# Fitting a helical minibinder to the loops of a TfoX domain

A binding site built mostly from loops poses a mixed chemical problem. Aromatic rings, charged side chains and exposed backbone groups lie close together, and a partner that covers them must compensate for the water it displaces. The target here was a TfoX N-terminal domain-containing protein from Chloroflexota, and the binder was a 79-residue helical miniprotein.

Target sequence: MAEPYLKMLTEMIASFKLPIQDDVLLECKHFFSGAALYANGKICASLTPAGFGLKLPEEVRDRLFEEGEGKELRYFDAAPVKREYVVLSQSVVDDPERLNSLLKLSIGYVVEGSRAA

Starting binder: MDLRRAIERFERIREKNKRNPDAALEELQELIIEIAKWAAKNPEAARAFEKFFQGDLREGFEEFVDDMLRILKRKLREQ

Predicted structure:
């Protein structure tokens, strides 16, 4: 069921004092078998049985892959690969400074993409 | 895979989207999980899934449902 993931994601986001611009609305919602974080209505992160996935710029994703700290995201077994996303290794998720940094990058990436569109 | 049943569910989801978009998207997500293995083995459906999954799901909802109905109805006629 998705209920544990929504609570977990909501508590995770609340625990980070993200210095987000005043015009950014963050919402956690049910999403497939888990939960997703939306920034101004655009998904930027997900927490599902597949792990903690973040939408990130290509250079950031490439570095995570090269260091063995990320893998491809599929929301479930037969789902397509989500382009622009990385599933973070547990060591990264368990590192509050790194996780906070990556979350800020993800939110910024999604928000700037929406405005530039 | 029961093609008639899948067609009926997609049609019901399309109708539901007119009055309750959030509920329609939730039901679509359930249906997607149920048919995903079949879709991965069907090239037309796999392409539709690939396109749909690159967006935020709401964004491509109507196109995806229409594409899937077209594909499923064609497959049903070919049986």
């Amino acid at each position: 069921m998705a209920e544990p993931y929504l609570k977990m994601l909501t508590e995770m986001i609340a625990s980070f004092k993200l210095p987000i611009q005043d015009d950014v609305l963050l919402e956690c919602k049910h999403f497939f078998s888990g939960a997703a974080l939306y920034a101004n209505g655009k998904i930027c992160a997900s927490l599902t049985p597949a792990g903690f996935g973040l939408k990130l710029p290509e250079e950031v994703r490439d570095r995570l892959f090269e260091e063995g700290e990320g893998k491809e995201l599929r929301y479930f077994d037969a789902a397509p690969v989500k382009r622009e996303y990385v599933v973070l290794s547990q060591s990264v998720v368990d590192d509050p400074e790194r996780l906070n940094s990556l979350l800020k990058l993800s939110i910024g990436y999604v928000v700037e993409g929406s405005r530039a569109a | 895979m029961d093609l008639r049943r899948a067609i009926e569910r997609f049609e019901r989801i399309r109708e539901k989207n007119k009055r309750n978009p959030d509920a329609a998207l939730e039901e679509l997500q359930e249906l997607i999980i149920e048919i995903a293995k079949w879709a991965a083995k069907n090239p037309e459906a796999a392409r539709a899934f690939e396109k749909f999954f690159q967006g935020d799901l709401r964004e491509g909802f109507e196109e995806f449902v229409d594409d899937m109905l077209r594909i499923l109805k064609r497959k049903l006629r070919e049986q």

Binding was never measured; all structures and outcomes below are computational predictions. Each step introduced mutations into the reference, the best design up to that point, and was judged against it.

## Helices 2 and 3 and the flanking charges

Step 1 combined I33D and G55V. Binder I33 had rested against target F32 and F76, while binder G55, in a loop, had grazed target K82. If this pair was introduced, binding was predicted to weaken. The variant had no reliable placement on the target. A carboxylate beside aromatic rings and a branched residue replacing a flexible glycine were both plausible causes.

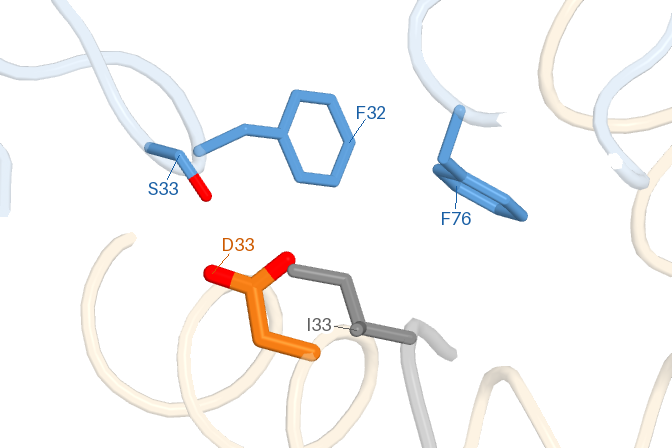
Binder mutation I33D near target F32, S33 and F76, with the old side chain in gray, the new one in orange and target residues in blue. Each close-up shows one of several predicted models, with close polar atoms joined by dashes; the text follows the consensus of the predictions, so the two can differ.

Step 2 paired I33M, at the same aromatic contact, with E50V, which removed a salt bridge to target R83. In this binder, the pair did not appreciably alter predicted binding. M33 kept both phenylalanine contacts and V50 met target P80, although binder Q54 lost its contacts with target V81 and R83. New nonpolar packing may have offset the polar losses.

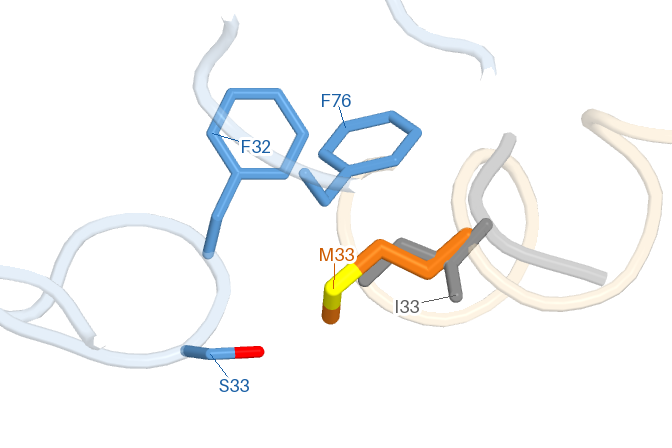
Binder mutation I33M beside target F32, S33 and F76.

Step 3 made E59D in helix 4, shortening a side chain that formed a salt bridge with target K42. In the modelled complex, the variant bound about as favorably as the reference. D59 preserved the bridge, and binder D56 gained a hydrogen bond to the backbone of target I43. Either acid could evidently reach the lysine.

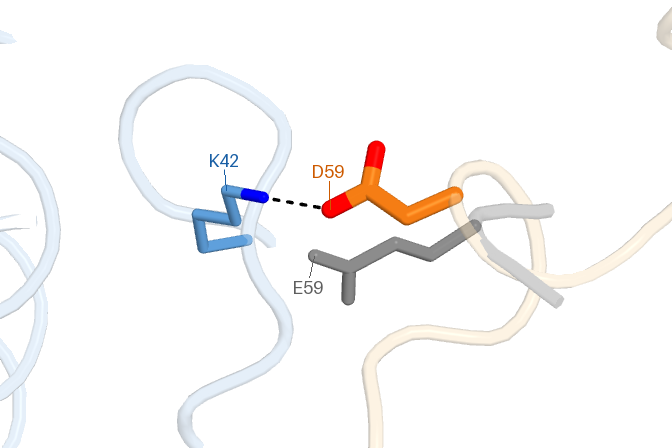
Binder mutation E59D beside target K42.

Step 4 introduced I33Q and A36Q, at positions that both touched target F76, with I33 also touching target F32. With these mutations, binding was expected to weaken. No dependable complex emerged. Polar amides may have covered the rings poorly, or glutamine may have been too large for the alanine's place.

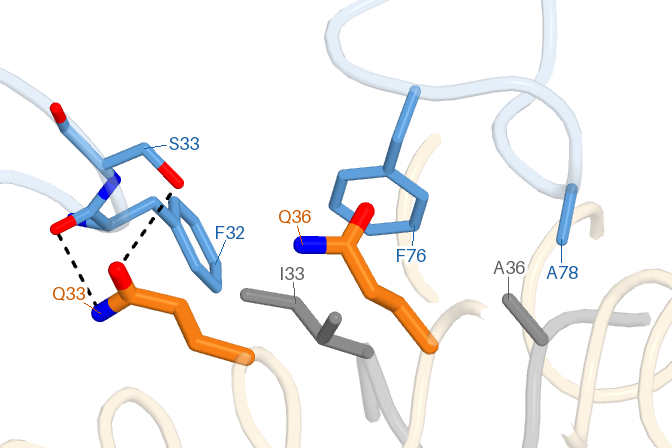
Binder mutations I33Q and A36Q near target F32, S33, F76 and A78.

Step 5 combined A40W, D56Q and E59W. Binder A40 had only brushed target A78, whereas D56 and E59 both formed salt bridges with target K42. Together, the mutations sharply reduced predicted binding. The binder's position became uncertain. Removing both charges while adding two bulky rings offered several explanations, none separable from the others.

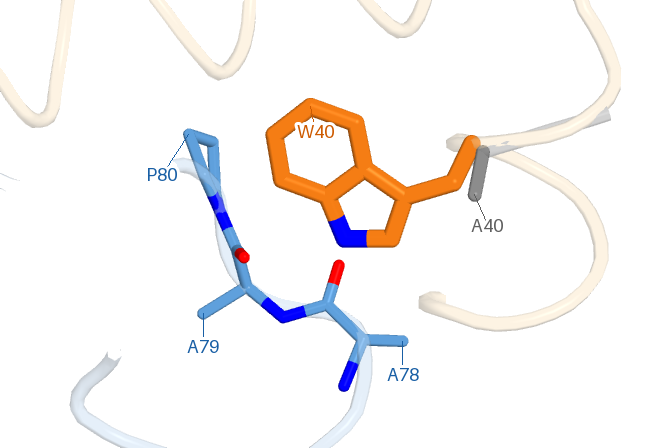
Binder mutation A40W near target A78, A79 and P80, with the variant superimposed on the earlier design's pose.

Step 6 made D56V alone, replacing the loop aspartate that lay against target K42 and paired with its charge. The variant was computed to bind less favorably than the reference. It had no well-defined binding mode. Valine cannot hydrogen-bond through its side chain, and its branching may also have strained the loop.

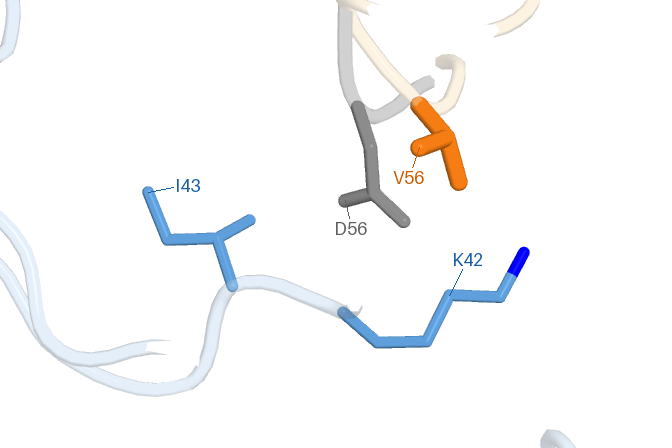
Binder mutation D56V near target K42 and I43.

Step 7 combined E50N and D56E, changing the binder's salt-bridge partners for target R83 and K42, respectively. If both were introduced, predicted binding stayed about the same. N50 touched target P80, and E56 lay against target K42 and hydrogen-bonded to the backbone of target I43. Binder Q54 lost its bond to the target R83 backbone. Neither salt bridge seemed essential when other contacts replaced it. The starting design remained the reference.

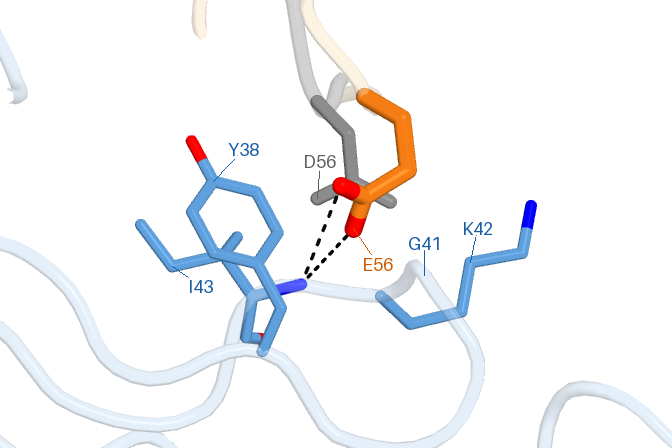
Binder mutation D56E among target Y38, G41, K42 and I43.

## Around target F31 and F32

Step 8 introduced L25F, Q29S and L57M. Binder L25 had no consistent contact, Q29 lay against target F32 and hydrogen-bonded to its backbone, and L57 touched target F31 and F32. This combination boosted predicted binding and became the reference.

F25 now met both target phenylalanines, S29 touched target F32 and S33, and M57 extended its reach to target Y75 and K82. Binder D22 and E26 also engaged target H30 and M1, respectively. Broader coverage of the aromatic patch probably outweighed the losses, which included the Q29 hydrogen bond and the salt bridge from binder D56. No single mutation could be credited.

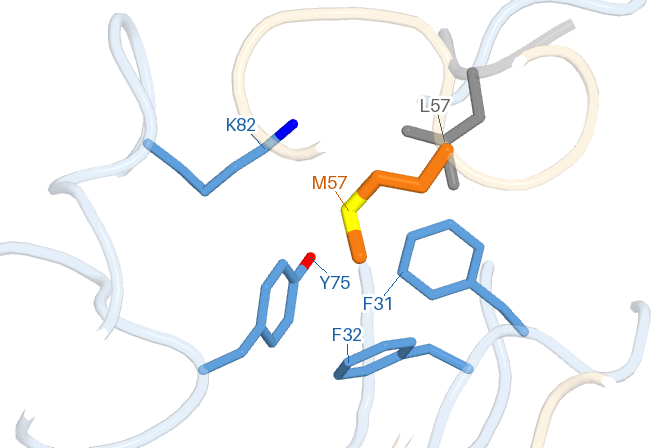
Binder mutation L57M among target F31, F32, Y75 and K82.

Step 9 combined D22I, E26D and F53L. Binder D22 had touched target H30, E26 had hydrogen-bonded to the backbone of target M1 and A2, and F53 had nestled among target F32, Y75, F76, A79 and P80. In the model, this variant bound less favorably than the reference. I22 still touched target H30, but D26 traded its backbone bonds for one to that histidine, and L53 lost target F32 and Y75. Shorter reach at either of the latter positions may have contributed.

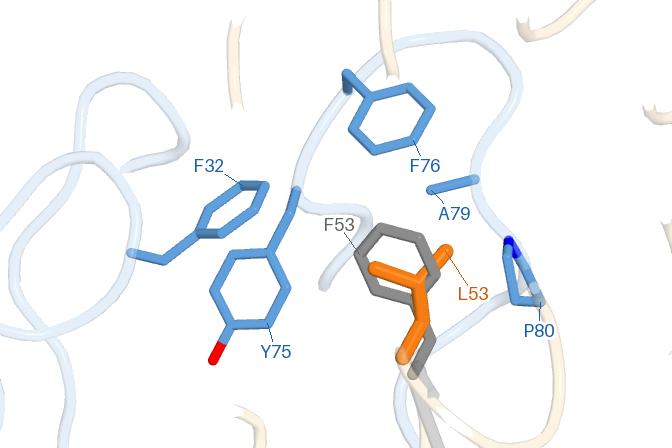
Binder mutation F53L among target F32, Y75, F76, A79 and P80.

Step 10 made I32A, trimming a helix 2 side chain that contacted target F32 and F76. With this mutation, binding was predicted to improve, and the variant became the reference. A32 retained only the contact with target F76, so contacts alone did not explain the gain. Alanine may have relieved crowding or stabilized the helix.

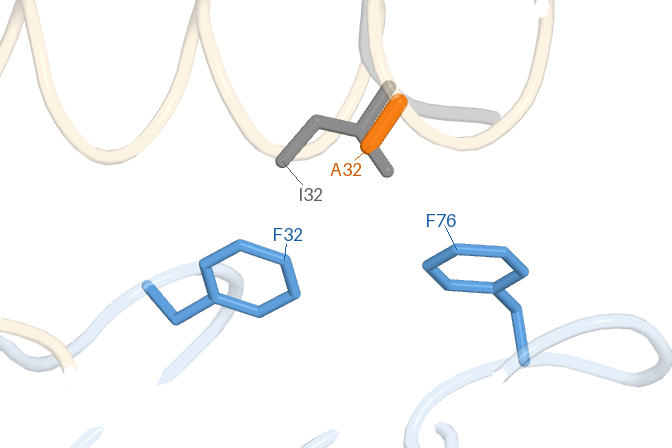
Binder mutation I32A beside target F32 and F76.

Step 11 made F25I, replacing the ring that lay against target F31 and F32. In this binder, the mutation greatly reduced predicted binding. I25 scarcely reached target F32, and binder A32 and F52 lost their contacts with target F76 and F32, respectively. A new hydrogen bond from binder R58 to the target H30 backbone did not compensate. The long, flat ring apparently helped seat the surrounding interface.

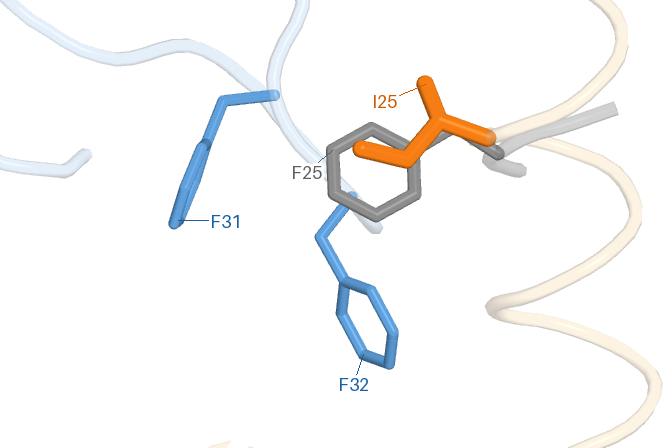
Binder mutation F25I near target F31 and F32.

## The loop from target Y75 to R83 and the neighboring rings

Step 12 combined A32T, F49Y and F53L. Binder A32 had touched target F76, F49 had skimmed target F76 and P80, and F53 had lain between target F32 and this loop. The variant was modelled to bind about as favorably as the reference, which was retained. L53 again lost target F32 and Y75, but T32 reached both target F32 and F76, and Y49 settled against target F76. These neighbors may have made up for the missing ring.

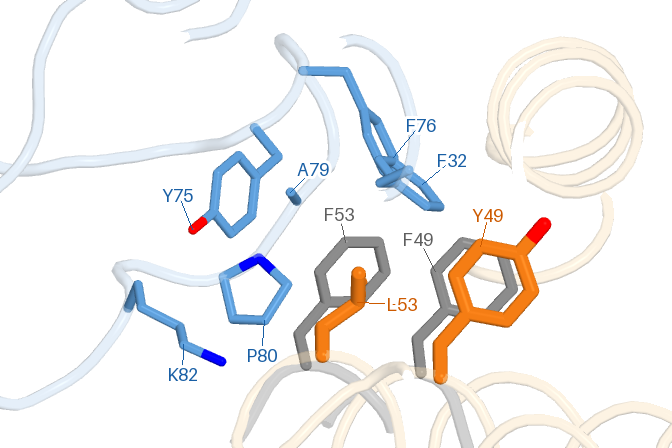
Binder mutations F53L and F49Y among target F32, Y75, F76, A79, P80 and K82.

Step 13 made F53T alone, replacing the same ring between target F32 and the loop. If threonine was introduced here, predicted binding weakened greatly. T53 kept its backbone hydrogen bond to target K82 but packed only against target P80. Binder F49 gained contact with target F76, and binder Q54 a hydrogen bond to target R83, yet threonine was probably too small to fill the vacated space.

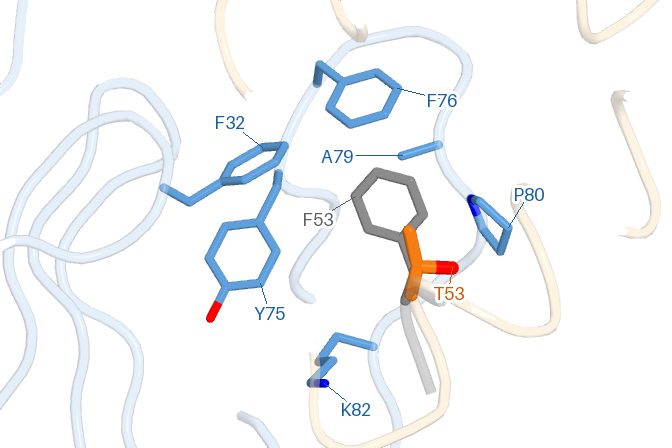
Binder mutation F53T among target F32, Y75, F76, A79, P80 and K82.

Step 14 paired F25M with S29L. Binder F25 had covered target F31 and F32, and S29 had sat against target F32 and S33. The pair severely reduced predicted binding. No credible docked arrangement remained. Loss of the ring was a likely contributor, given the F25I result, although leucine may also have crowded the serine's site.

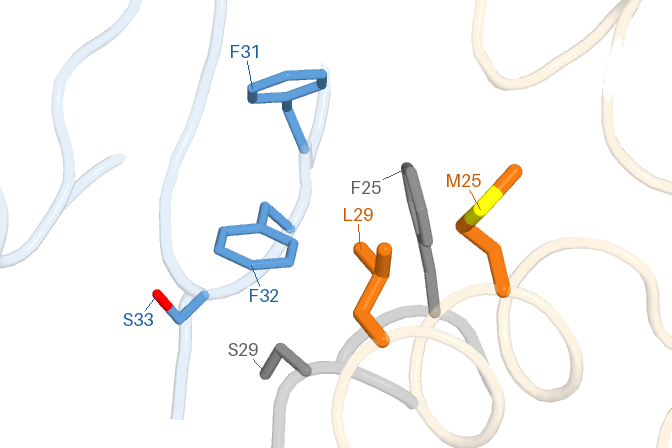
Binder mutations S29L and F25M near target F31, F32 and S33.

Step 15 combined E50L and F53Y, changing the salt-bridge partner of target R83 and the ring between target F32 and the loop. In the computed complex, this variant bound more favorably than the reference and replaced it. L50 rested on target P80. Y53 gave up target F32 and F76 but hydrogen-bonded to the backbone of target Y75 and P80, while binder F49 took up contact with target F76. Either leucine covering the proline or the hydroxyl satisfying exposed backbone could have helped.

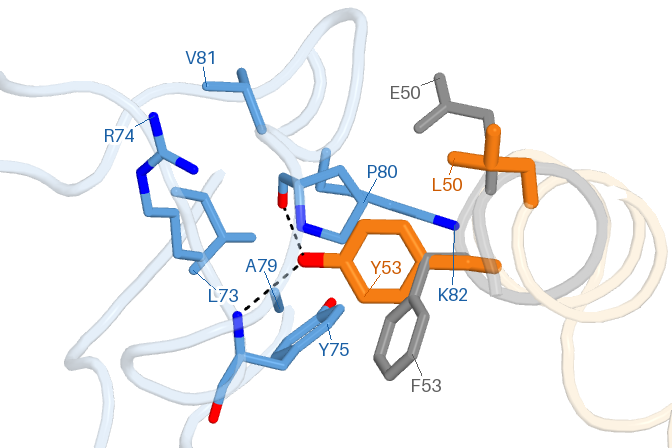
Binder mutations F53Y and E50L beside target L73, R74, Y75, A79, P80, V81 and K82.

## Along the face of helix 2

Step 16 introduced A23H, E26L and M57I. Binder A23 had no lasting contact, E26 only brushed target M1, A2 and F32 in this reference, and M57 lay against target F31, F32 and Y75. With these mutations, binding was expected to weaken drastically. The binder could not be placed with confidence. Branched isoleucine may have fitted poorly where methionine could bend, and L26 offered no polar group to the target's N-terminus, but the causes remained entangled.

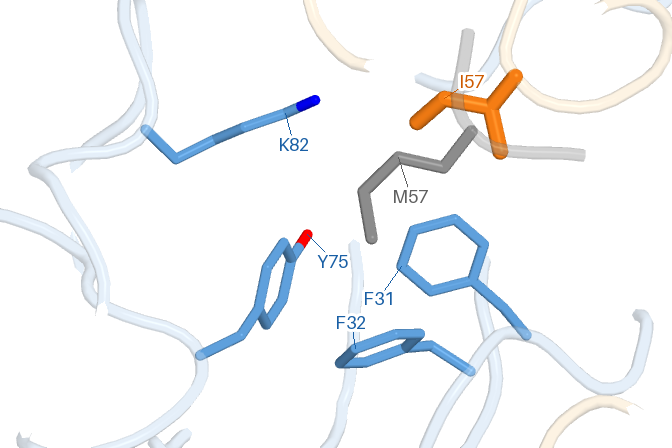
Binder mutation M57I near target F31, F32, Y75 and K82, with the variant superimposed on the earlier design's pose.

Step 17 combined I33K, A40K and Y53F. Binder I33 had touched target F76, A40 had no persistent contact, and Y53 had hydrogen-bonded to the backbone of target Y75 and P80. In this binder, the combination boosted predicted binding, and it became the reference.

K33 still lay against target F76, presumably through its methylene chain, while K40 just reached target A78. F53 regained target F32 and F76, binder A36 met target F76 and A78, and binder M57 recovered target K82. Fuller packing may explain the gain, and the tyrosine hydrogen bonds were evidently dispensable in this setting.

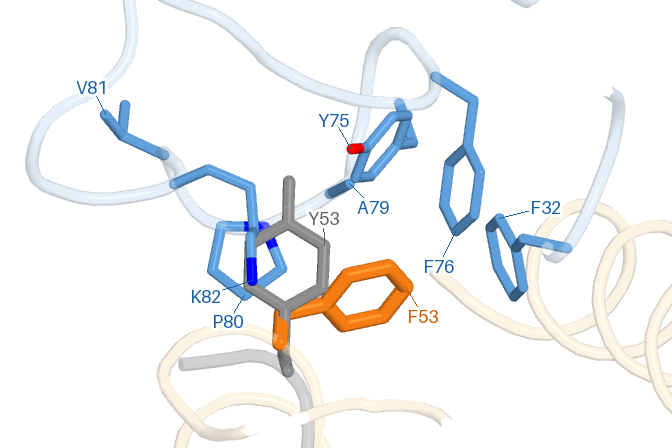
Binder mutation Y53F among target F32, Y75, F76, A79, P80, V81 and K82.

Step 18 combined E26N, A32N and F52S. Binder E26 had hydrogen-bonded to the backbone of target M1 and A2, A32 had touched target F76, and F52 had touched target F32. The variant was predicted to bind far less favorably than the reference. No trustworthy complex resulted. Shortening residue 26 and placing polar groups against the aromatic patch could each have contributed.

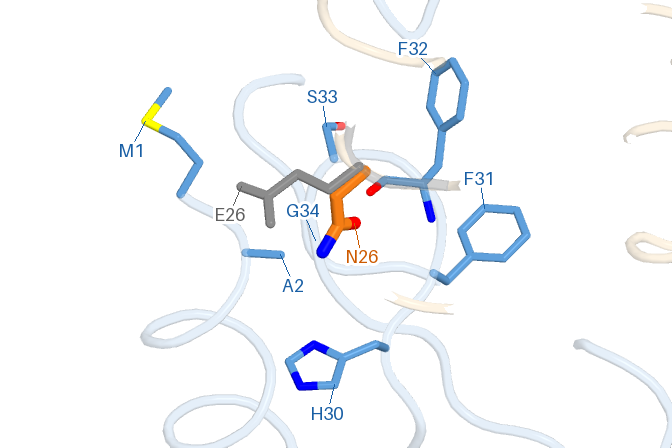
Binder mutation E26N near target M1, A2, H30, F31, F32, S33 and G34, with the variant superimposed on the earlier design's pose.

## The interface as a whole

The best design was the step 17 variant, carrying L25F, Q29S, I32A, I33K, A40K, E50L and L57M, with F53 restored. Its interface was modelled with confidence, and its predicted binding was far better than that of the starting design.

Final binder: MDLRRAIERFERIREKNKRNPDAAFEELSELAKEIAKWAKKNPEAARAFLKFFQGDMREGFEEFVDDMLRILKRKLREQ

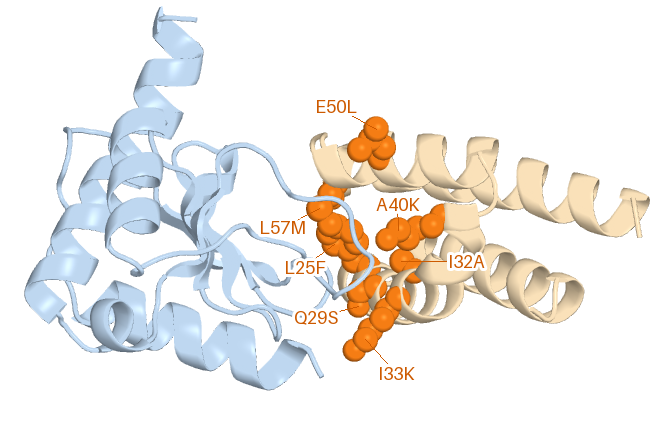
The whole final complex, with the target in pale blue, the binder in pale orange and side chains that differ from the start as orange spheres.

The predictions favored broad, close coverage of target F31, F32, Y75 and F76. The clearest requirements were an aromatic ring at binder position 25 and a large side chain, preferably aromatic, at 53. Isoleucine at 25 and threonine at 53 were each very costly alone. Binder F52 and flexible M57 completed this cover, with small residues at 29, 32 and 36, although only the preference at 32 was tested in isolation.

Around that core, the favored design placed binder L50 on target P80 and let binder E26 reach the backbone of target M1 and A2. Binder position 33 accommodated isoleucine, methionine or lysine, all able to offer a nonpolar surface to target F76. The starting salt bridges to target K42 and R83 were absent from the final interface. The predictions argued against valine at binder position 56 and, less conclusively, against short polar groups facing the target's rings or added bulk at binder positions 29 and 36.